# Substitutions in a minibinder against a Halomonadaceae PBP domain protein

The target was a PBP domain-containing protein from Halomonadaceae, possibly a single domain of a larger chain.

Target sequence: MLFCIHAYAENSTSPHDLVLIANPDSRTPMSISRETARAIFAMRQRSLDDSGAAIEVFVLPDASPVHSRFAKQVLGIYPSQLRLAWDRGVYSGTGQAPNQVTNQAQMLDRIANTTNGVGYVEREWVDERVRAIPLR

The starting design was an 85-residue helical minibinder: ENFDEEEIEKEAVKLAKKYDVNEVMKAAIKSGDEKALITAIIAYYYKRFADEEDNLKEIRKESYEDAKELYEKGSLKNYLKFLLQ

Predicted starting complex, target first:
């Protein structure tokens, strides 16, 4: 019964659902809150813990539909809110823009090769080179 | 200072659809006029996110509020120059 319910629920998820990903060797917690994810991707939170190790944030282009869905569905904000936060931080010297990748394949490659890298892809792109980070 | 926010937002959308937004921003910078500077920054963010129609009002509101703050601090012209780089 439970196995059948679990398998059935798995079949109801979309391969296009957005998944937070991190490097497998990173200190990223096994799960993070939506509020923490927003702070990380708005470039307001620069470290994963008190050790001071810097988070390296990767994003798709502003015009990417995948980026738009990530911002809206996962972070609960508009892509313009992220861009405005990044532009203000860069202008004022209090923050950085995240690293931009061109597509999901490059996102995987960059996360796999960046110890403190965090990013996102659609579920169908997740493979063993990265670790999925569920929201709690 | 006493601009109708909705009228500025409508003008910004009109300019973003009709002209190259970079040229709108350059003209506003050259003029130094508060209304022109605010209109140009809204046009800039509108153009970047126009294909996401479900958030256009939010884009305009946030851009307007940012522009007003930057103008009051004397920074708005330089911020537009930063966006043009």
């Amino acid at each position: 019964m439970l196995f059948c319910i679990h398998a059935y629920a798995e079949n109801s998820t979309s391969p296009h659902d957005l998944v937070l990903i991190a490097n497998p060797d990173s200190r990223t917690p096994m799960s993070i809150s939506r509020e923490t994810a927003r702070a990380i991707f708005a470039m307001r939170q620069r470290s994963l813990d008190d050790s001071g190790a810097a988070i390296e944030v990767f994003v798709l282009p502003d015009a990417s539909p995948v980026h738009s869905r990530f911002a809206k569905q996962v972070l609960g904000i508009y892509p313009s809110q992220l861009r405005l936060a990044w532009d203000r931080g860069v202008y004022s010297g209090t923050g950085q823009a995240p690293n931009q990748v061109t597509n999901q394949a490059q996102m995987l490659d960059r996360i796999a090769n960046t110890t403190n890298g965090v990013g996102y892809v659609e579920r169908e792109w997740v493979d063993e080179r990265v670790r999925a980070i569920p929201l709690r | 200072e006493n601009f109708d926010e909705e009228e500025i937002e409508k003008e910004a959308v009109k300019l973003a659809k009709k002209y190259d937004v970079n040229e709108v921003m350059k003209a506003a910078i050259k003029s130094g006029d508060e209304k022109a500077l605010i209109t140009a920054i809204i046009a800039y963010y509108y153009k970047r996110f126009a294909d996401e129609e479900d958030n256009l009002k939010e884009i305009r509101k946030e851009s307007y509020e940012d522009a007003k703050e930057l103008y009051e601090k004397g920074s708005l012209k330089n911020y537009l120059k930063f966006l043009l780089q």

The site comprised helical target residues from P79 to Y91, together with D62 and Y78 in loops. All structures and changes in binding were computed, not measured in the lab. Each mutant was compared with the template, meaning the best design up to that point. Substitutions always refer to the binder.

## R48M

For R48M, the predicted consequence was weaker binding. In helix 3, R48 had formed a salt bridge with target D62 while lying against the like-charged target R83. Methionine kept the packing but lost the bridge, which was probably worth more than any relief from repulsion.

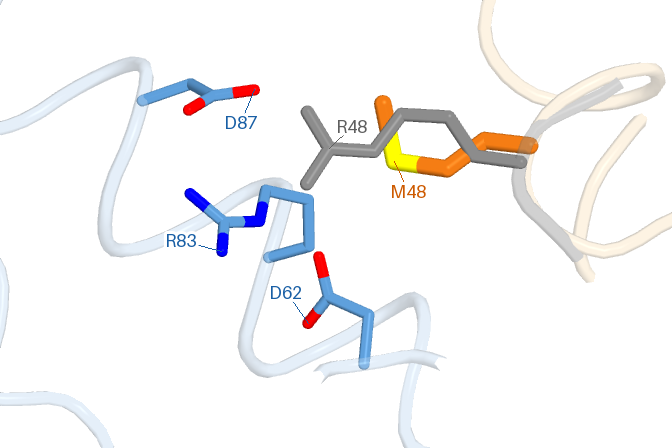
R48M is shown with target D62, R83 and D87, with the old side chain gray, the new one orange and target residues blue. These views use one predicted model apiece and draw its polar contacts as dashes; only those that persist from model to model count as bonds in the text.

## F49L

Carrying F49L, the binder was expected to attach less firmly. The helix 3 phenylalanine had rested on target D62, P79, S80 and R83. Leucine reached only D62 and S80, and binder F82 lost touch with target D87, so thinner packing was a plausible cause.

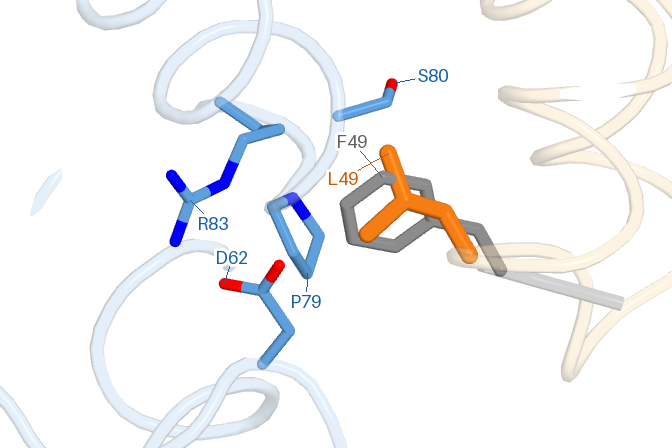
F49L is shown with target D62, P79, S80 and R83.

## D54E

For D54E, the computed call was no real difference. Either acid at this loop position paired with target K72. Binder E52 lost its links to target S68 and K72, at no evident cost.

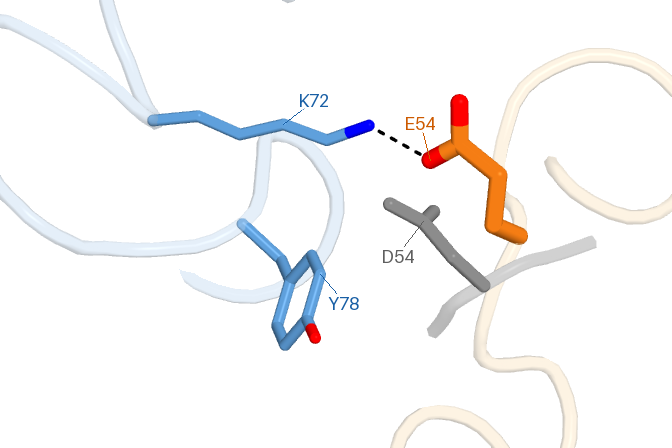
D54E is shown with target K72 and Y78.

## E52D and S75E

According to the prediction, E52D with S75E made the binder better at holding the target. In the loop, D52 preserved the hydrogen bond to target S68 and the salt bridge to K72. In helix 5, E75 added a hydrogen bond to target Y91, where serine had only packed, and binder N78 also came against that ring. These gains suggested a role for S75E, although it was not tested alone. The double mutant became the template.

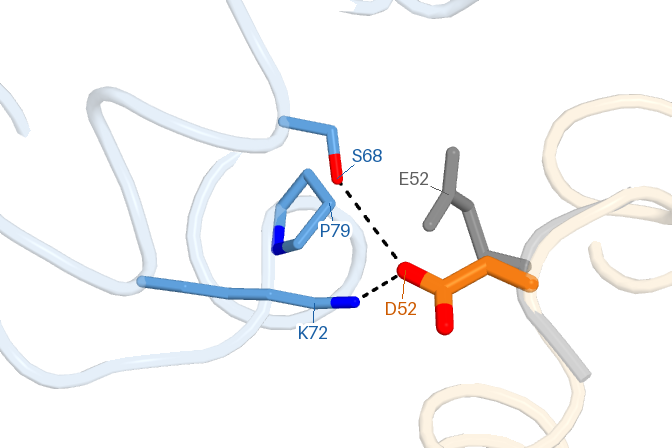
E52D is shown with target S68, K72 and P79.

## E75N and F82H

With E75N and F82H, modelled affinity fell below the template's. N75 only grazed target Y91, and binder N78 lost contact with it. Also in helix 5, F82 had spanned target D87, V90 and Y91, whereas the smaller, more polar histidine met only Y91. Either substitution could have been responsible.

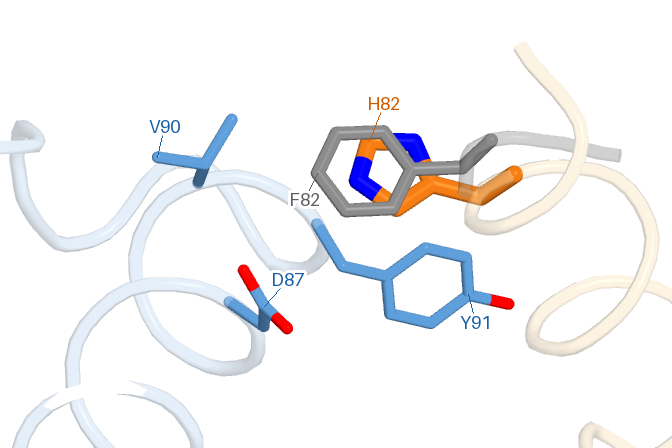
F82H is shown with target D87, V90 and Y91.

## F49Y and D54M

For F49Y with D54M, the predicted consequence was much weaker binding. Y49 hydrogen-bonded to target D62 instead of packing on it, and binder Y45 left target R83. M54 settled on target Y78, which aspartate had scarcely reached. These modest changes did not account for so large a drop.

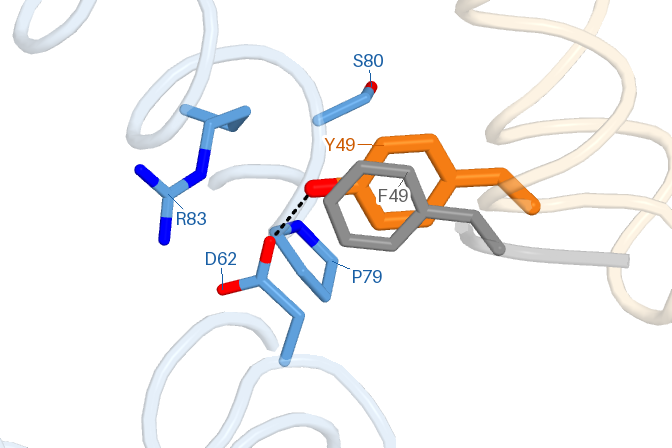
F49Y is shown with target D62, P79, S80 and R83.

## F49R and E58N

Carrying F49R and E58N, the binder was expected to attach far less firmly. R49 made no stable contact, perhaps because a positive charge was unwelcome beside target R83. In helix 4, N58 retained target Y78 but lost Q81, and binder D52 lost its bond to target S68. The two substitutions' effects could not be separated.

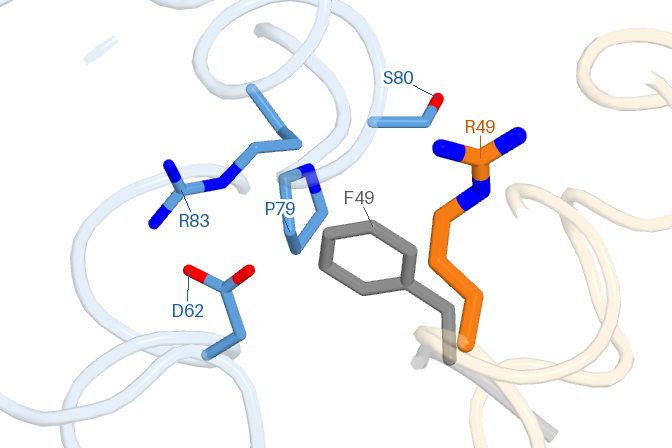
F49R is shown with target D62, P79, S80 and R83.

## F82M

For F82M, the computed call was worse. Methionine still touched target D87, V90 and Y91, though binder E75 lost its hydrogen bond to Y91. A flexible chain may have covered this patch less well than a flat ring.

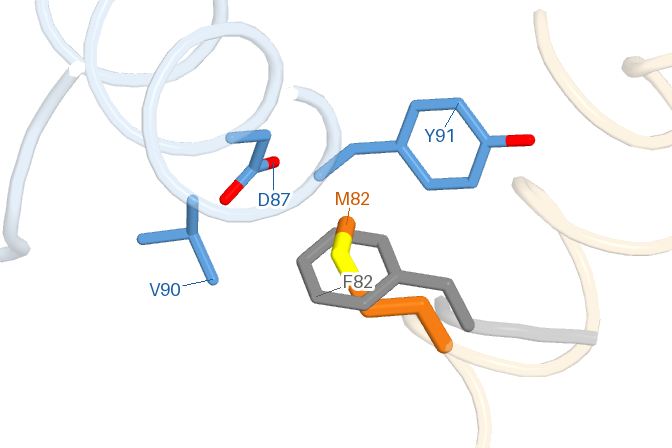
F82M is shown with target D87, V90 and Y91.

## Y45L

According to the prediction, Y45L left the binder about as good at holding the target. From helix 3, tyrosine had lain against target R83, L84 and D87 and hydrogen-bonded to D87, while leucine made no lasting contact. Binder D66 and E75 also lost their polar links to target R88 and Y91, respectively. The contacts did not explain this tolerance.

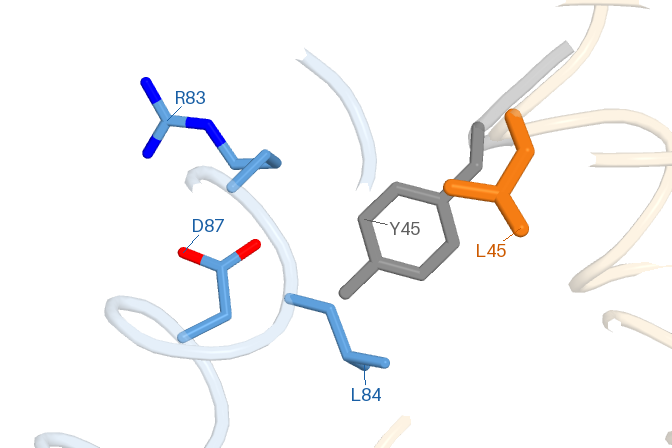
Y45L is shown with target R83, L84 and D87.

## L70G

The modelled affinity of L70G was lower than the template's. Leucine had packed on target R88. Glycine offered nothing in its place, and binder E75 lost its bond to target Y91. Glycine may also have loosened helix 4.

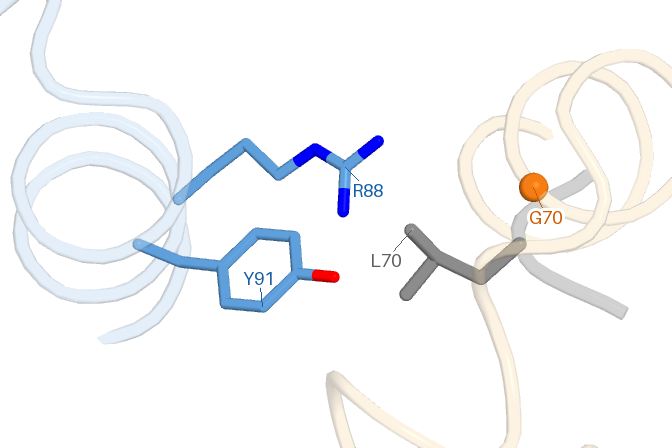
L70G is shown with target R88 and Y91.

## F49L revisited

For F49L on the E52D/S75E template, the predicted consequence was essentially unchanged binding. Leucine again missed target P79, and binder D52 lost its bond to target S68. This time, however, leucine kept target R83 alongside D62 and S80, which may explain the milder result.

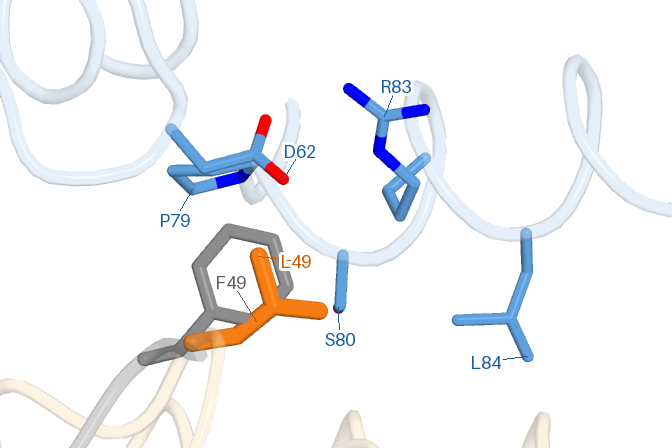
F49L is shown with target D62, P79, S80, R83 and L84.

## F49L and D54K

Carrying F49L and D54K, the binder was expected to attach far less firmly. L49 touched only target D62 and S80, K54 found no steady partner, and binder D52 and N55 lost hydrogen bonds to target S68 and S80, respectively. Since this template had tolerated F49L alone, the lysine was implicated, at least in combination, possibly through repulsion from target K72.

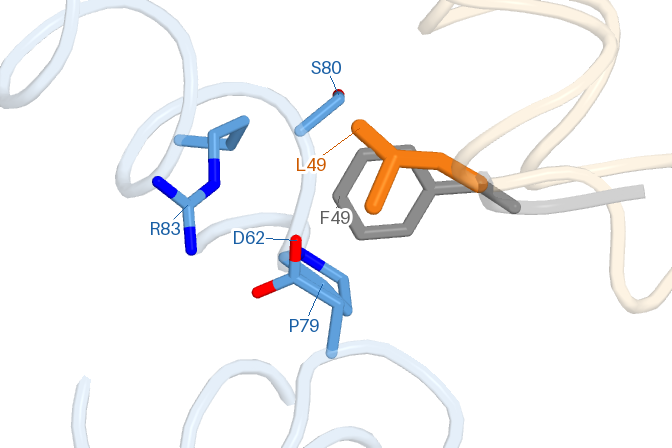
F49L is shown with target D62, P79, S80 and R83.

## F82L

For F82L, the computed call was much worse. Leucine kept target V90 and Y91 but no longer reached D87, and binder L70 came off target R88. As with methionine, hydrophobicity alone appeared insufficient here.

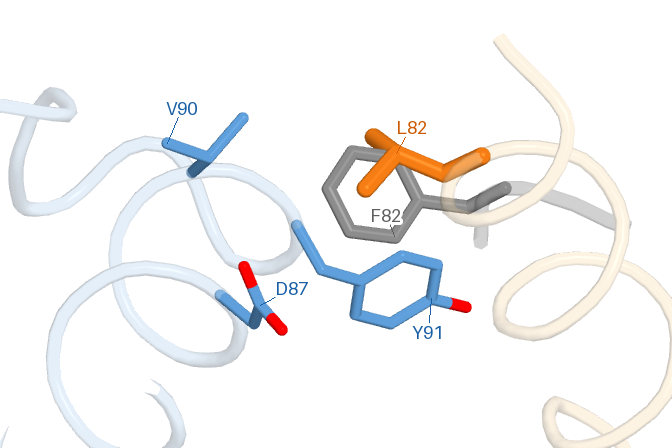
F82L is shown with target D87, V90 and Y91.

## D66L

According to the prediction, D66L made the binder better at holding the target. This helix 4 position traded a salt bridge with target R88 for packing against it, while binder L70 and Y79 lost their R88 contacts. Arginine has a substantial aliphatic stem, and covering it may have been more useful than pairing its charge with aspartate. D66L joined the template.

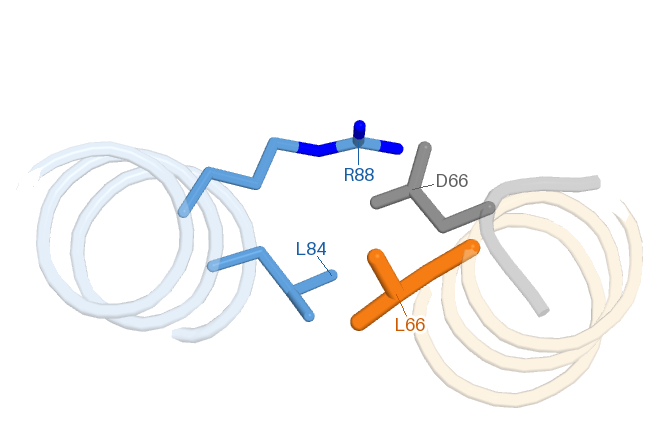
D66L is shown with target L84 and R88.

## D52E

With D52E, which restored the original residue, modelled affinity rose above the template's. Aspartate had engaged target S68 and K72. Glutamate instead lay on target Y78 and S80, hydrogen-bonding to S80, including its backbone. Binder D54 gained packing and a hydrogen bond at target Y78, and binder L70 reached target Y91. Binder N55 lost its backbone bond to target S80, and binder E58 left target Y78.

The starting design's E52 had not sat this way, so the benefit probably depended on its new surroundings. D52E was carried forward.

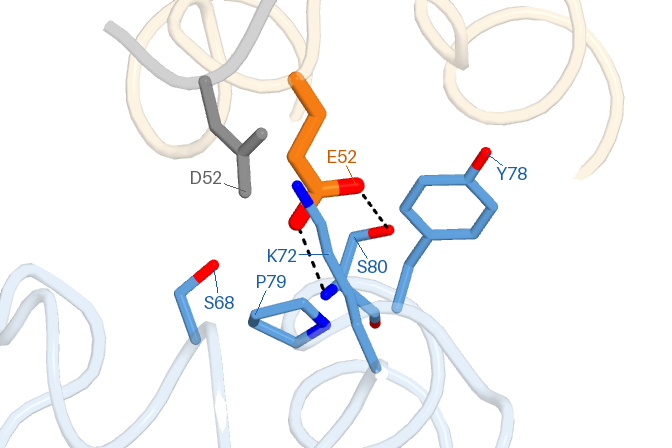
D52E is shown with target S68, K72, Y78, P79 and S80.

## M25L and N78D

For M25L with N78D, the predicted consequence was little change in binding. Position 25, in helix 2, made no steady target contact with either side chain. In helix 5, D78 packed on target Y91 as asparagine had.

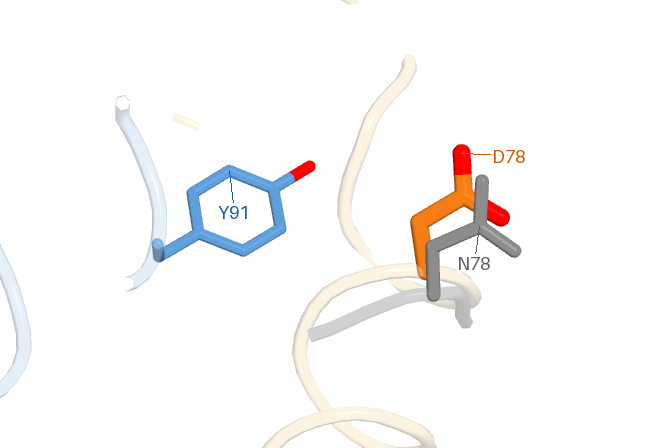
N78D is shown with target Y91.

## F82W

Carrying F82W, the binder was expected to attach about as firmly as the template. Tryptophan covered target D87, V90 and Y91, although binder N78 lost its Y91 contact. Set beside the methionine and leucine results, this suggested a preference for a large aromatic face.

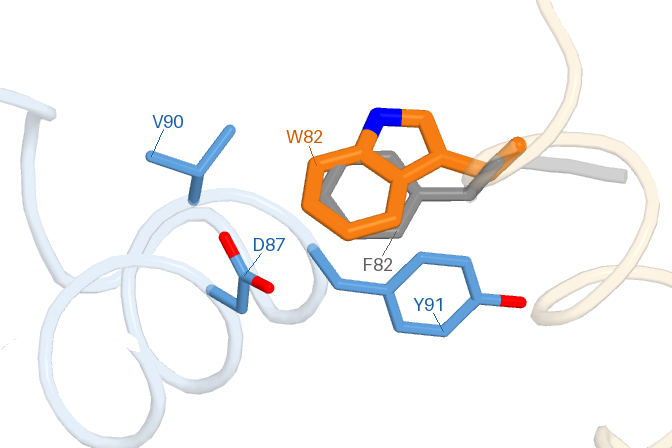
F82W is shown with target D87, V90 and Y91.

## E75V

For E75V, the computed call was worse. Valine packed on target Y91 but could not hydrogen-bond to it, and binder E62 lost contact with target L84. The missing bond may have contributed, though Y45L had shed it without penalty. Valine is also a poorer helix former than glutamate.

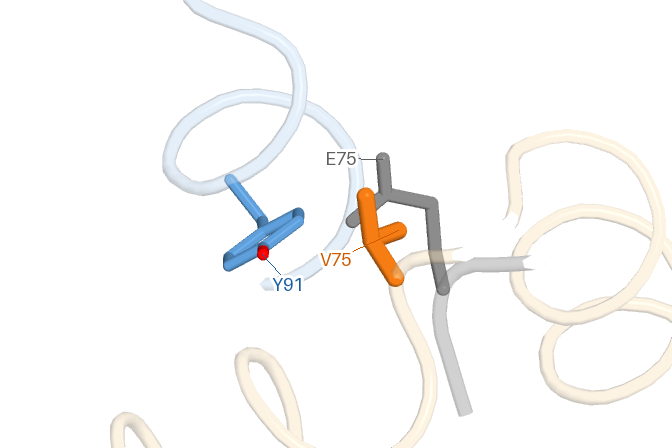
E75V is shown with target Y91.

## N78D alone

According to the prediction, N78D alone made the binder no better or worse at holding the target. The two similarly shaped side chains both rested on target Y91, and the added charge seemed immaterial.

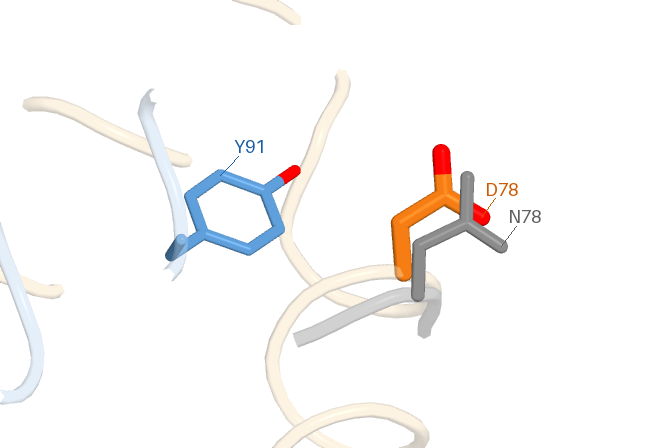
N78D is shown with target Y91.

## The final design

The best design was the template obtained with D52E. It differed from the start only by D66L and S75E, and it was predicted to bind far better, with a confidently modelled interface.

Final sequence: ENFDEEEIEKEAVKLAKKYDVNEVMKAAIKSGDEKALITAIIAYYYKRFADEEDNLKEIRKESYELAKELYEKGELKNYLKFLLQ

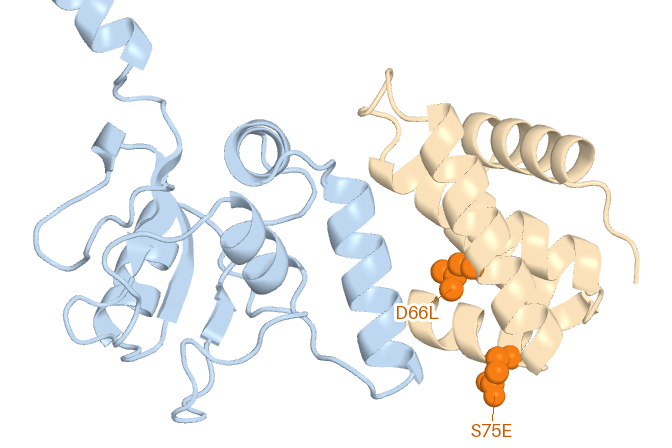
The final complex is shown with the target pale blue, the binder pale orange and side chains that differ from the start as orange spheres.

## What this target wants from a binder

Around target D87, V90 and Y91, the predictions favored a large aromatic, phenylalanine or tryptophan, at binder position 82 and glutamate at 75. At target R88, they favored leucine at binder position 66, with binder E69 supplying a salt bridge and binder L70 packing on nearby target Y91.

Across the site, they favored binder R48 against target D62 and binder F49 over target P79, S80 and R83, where leucine was tolerated only inconsistently. In the final setting, glutamate suited binder position 52, joining binder D54 and N55 around target Y78 and S80. Binder positions 45 and 78 accepted the replacements tried.

The predictions argued against methionine at binder position 48, glycine at 70, valine at 75 and aliphatic side chains at 82. Tyrosine or arginine at 49 and lysine or methionine at 54 also looked risky, though these appeared only in double mutants.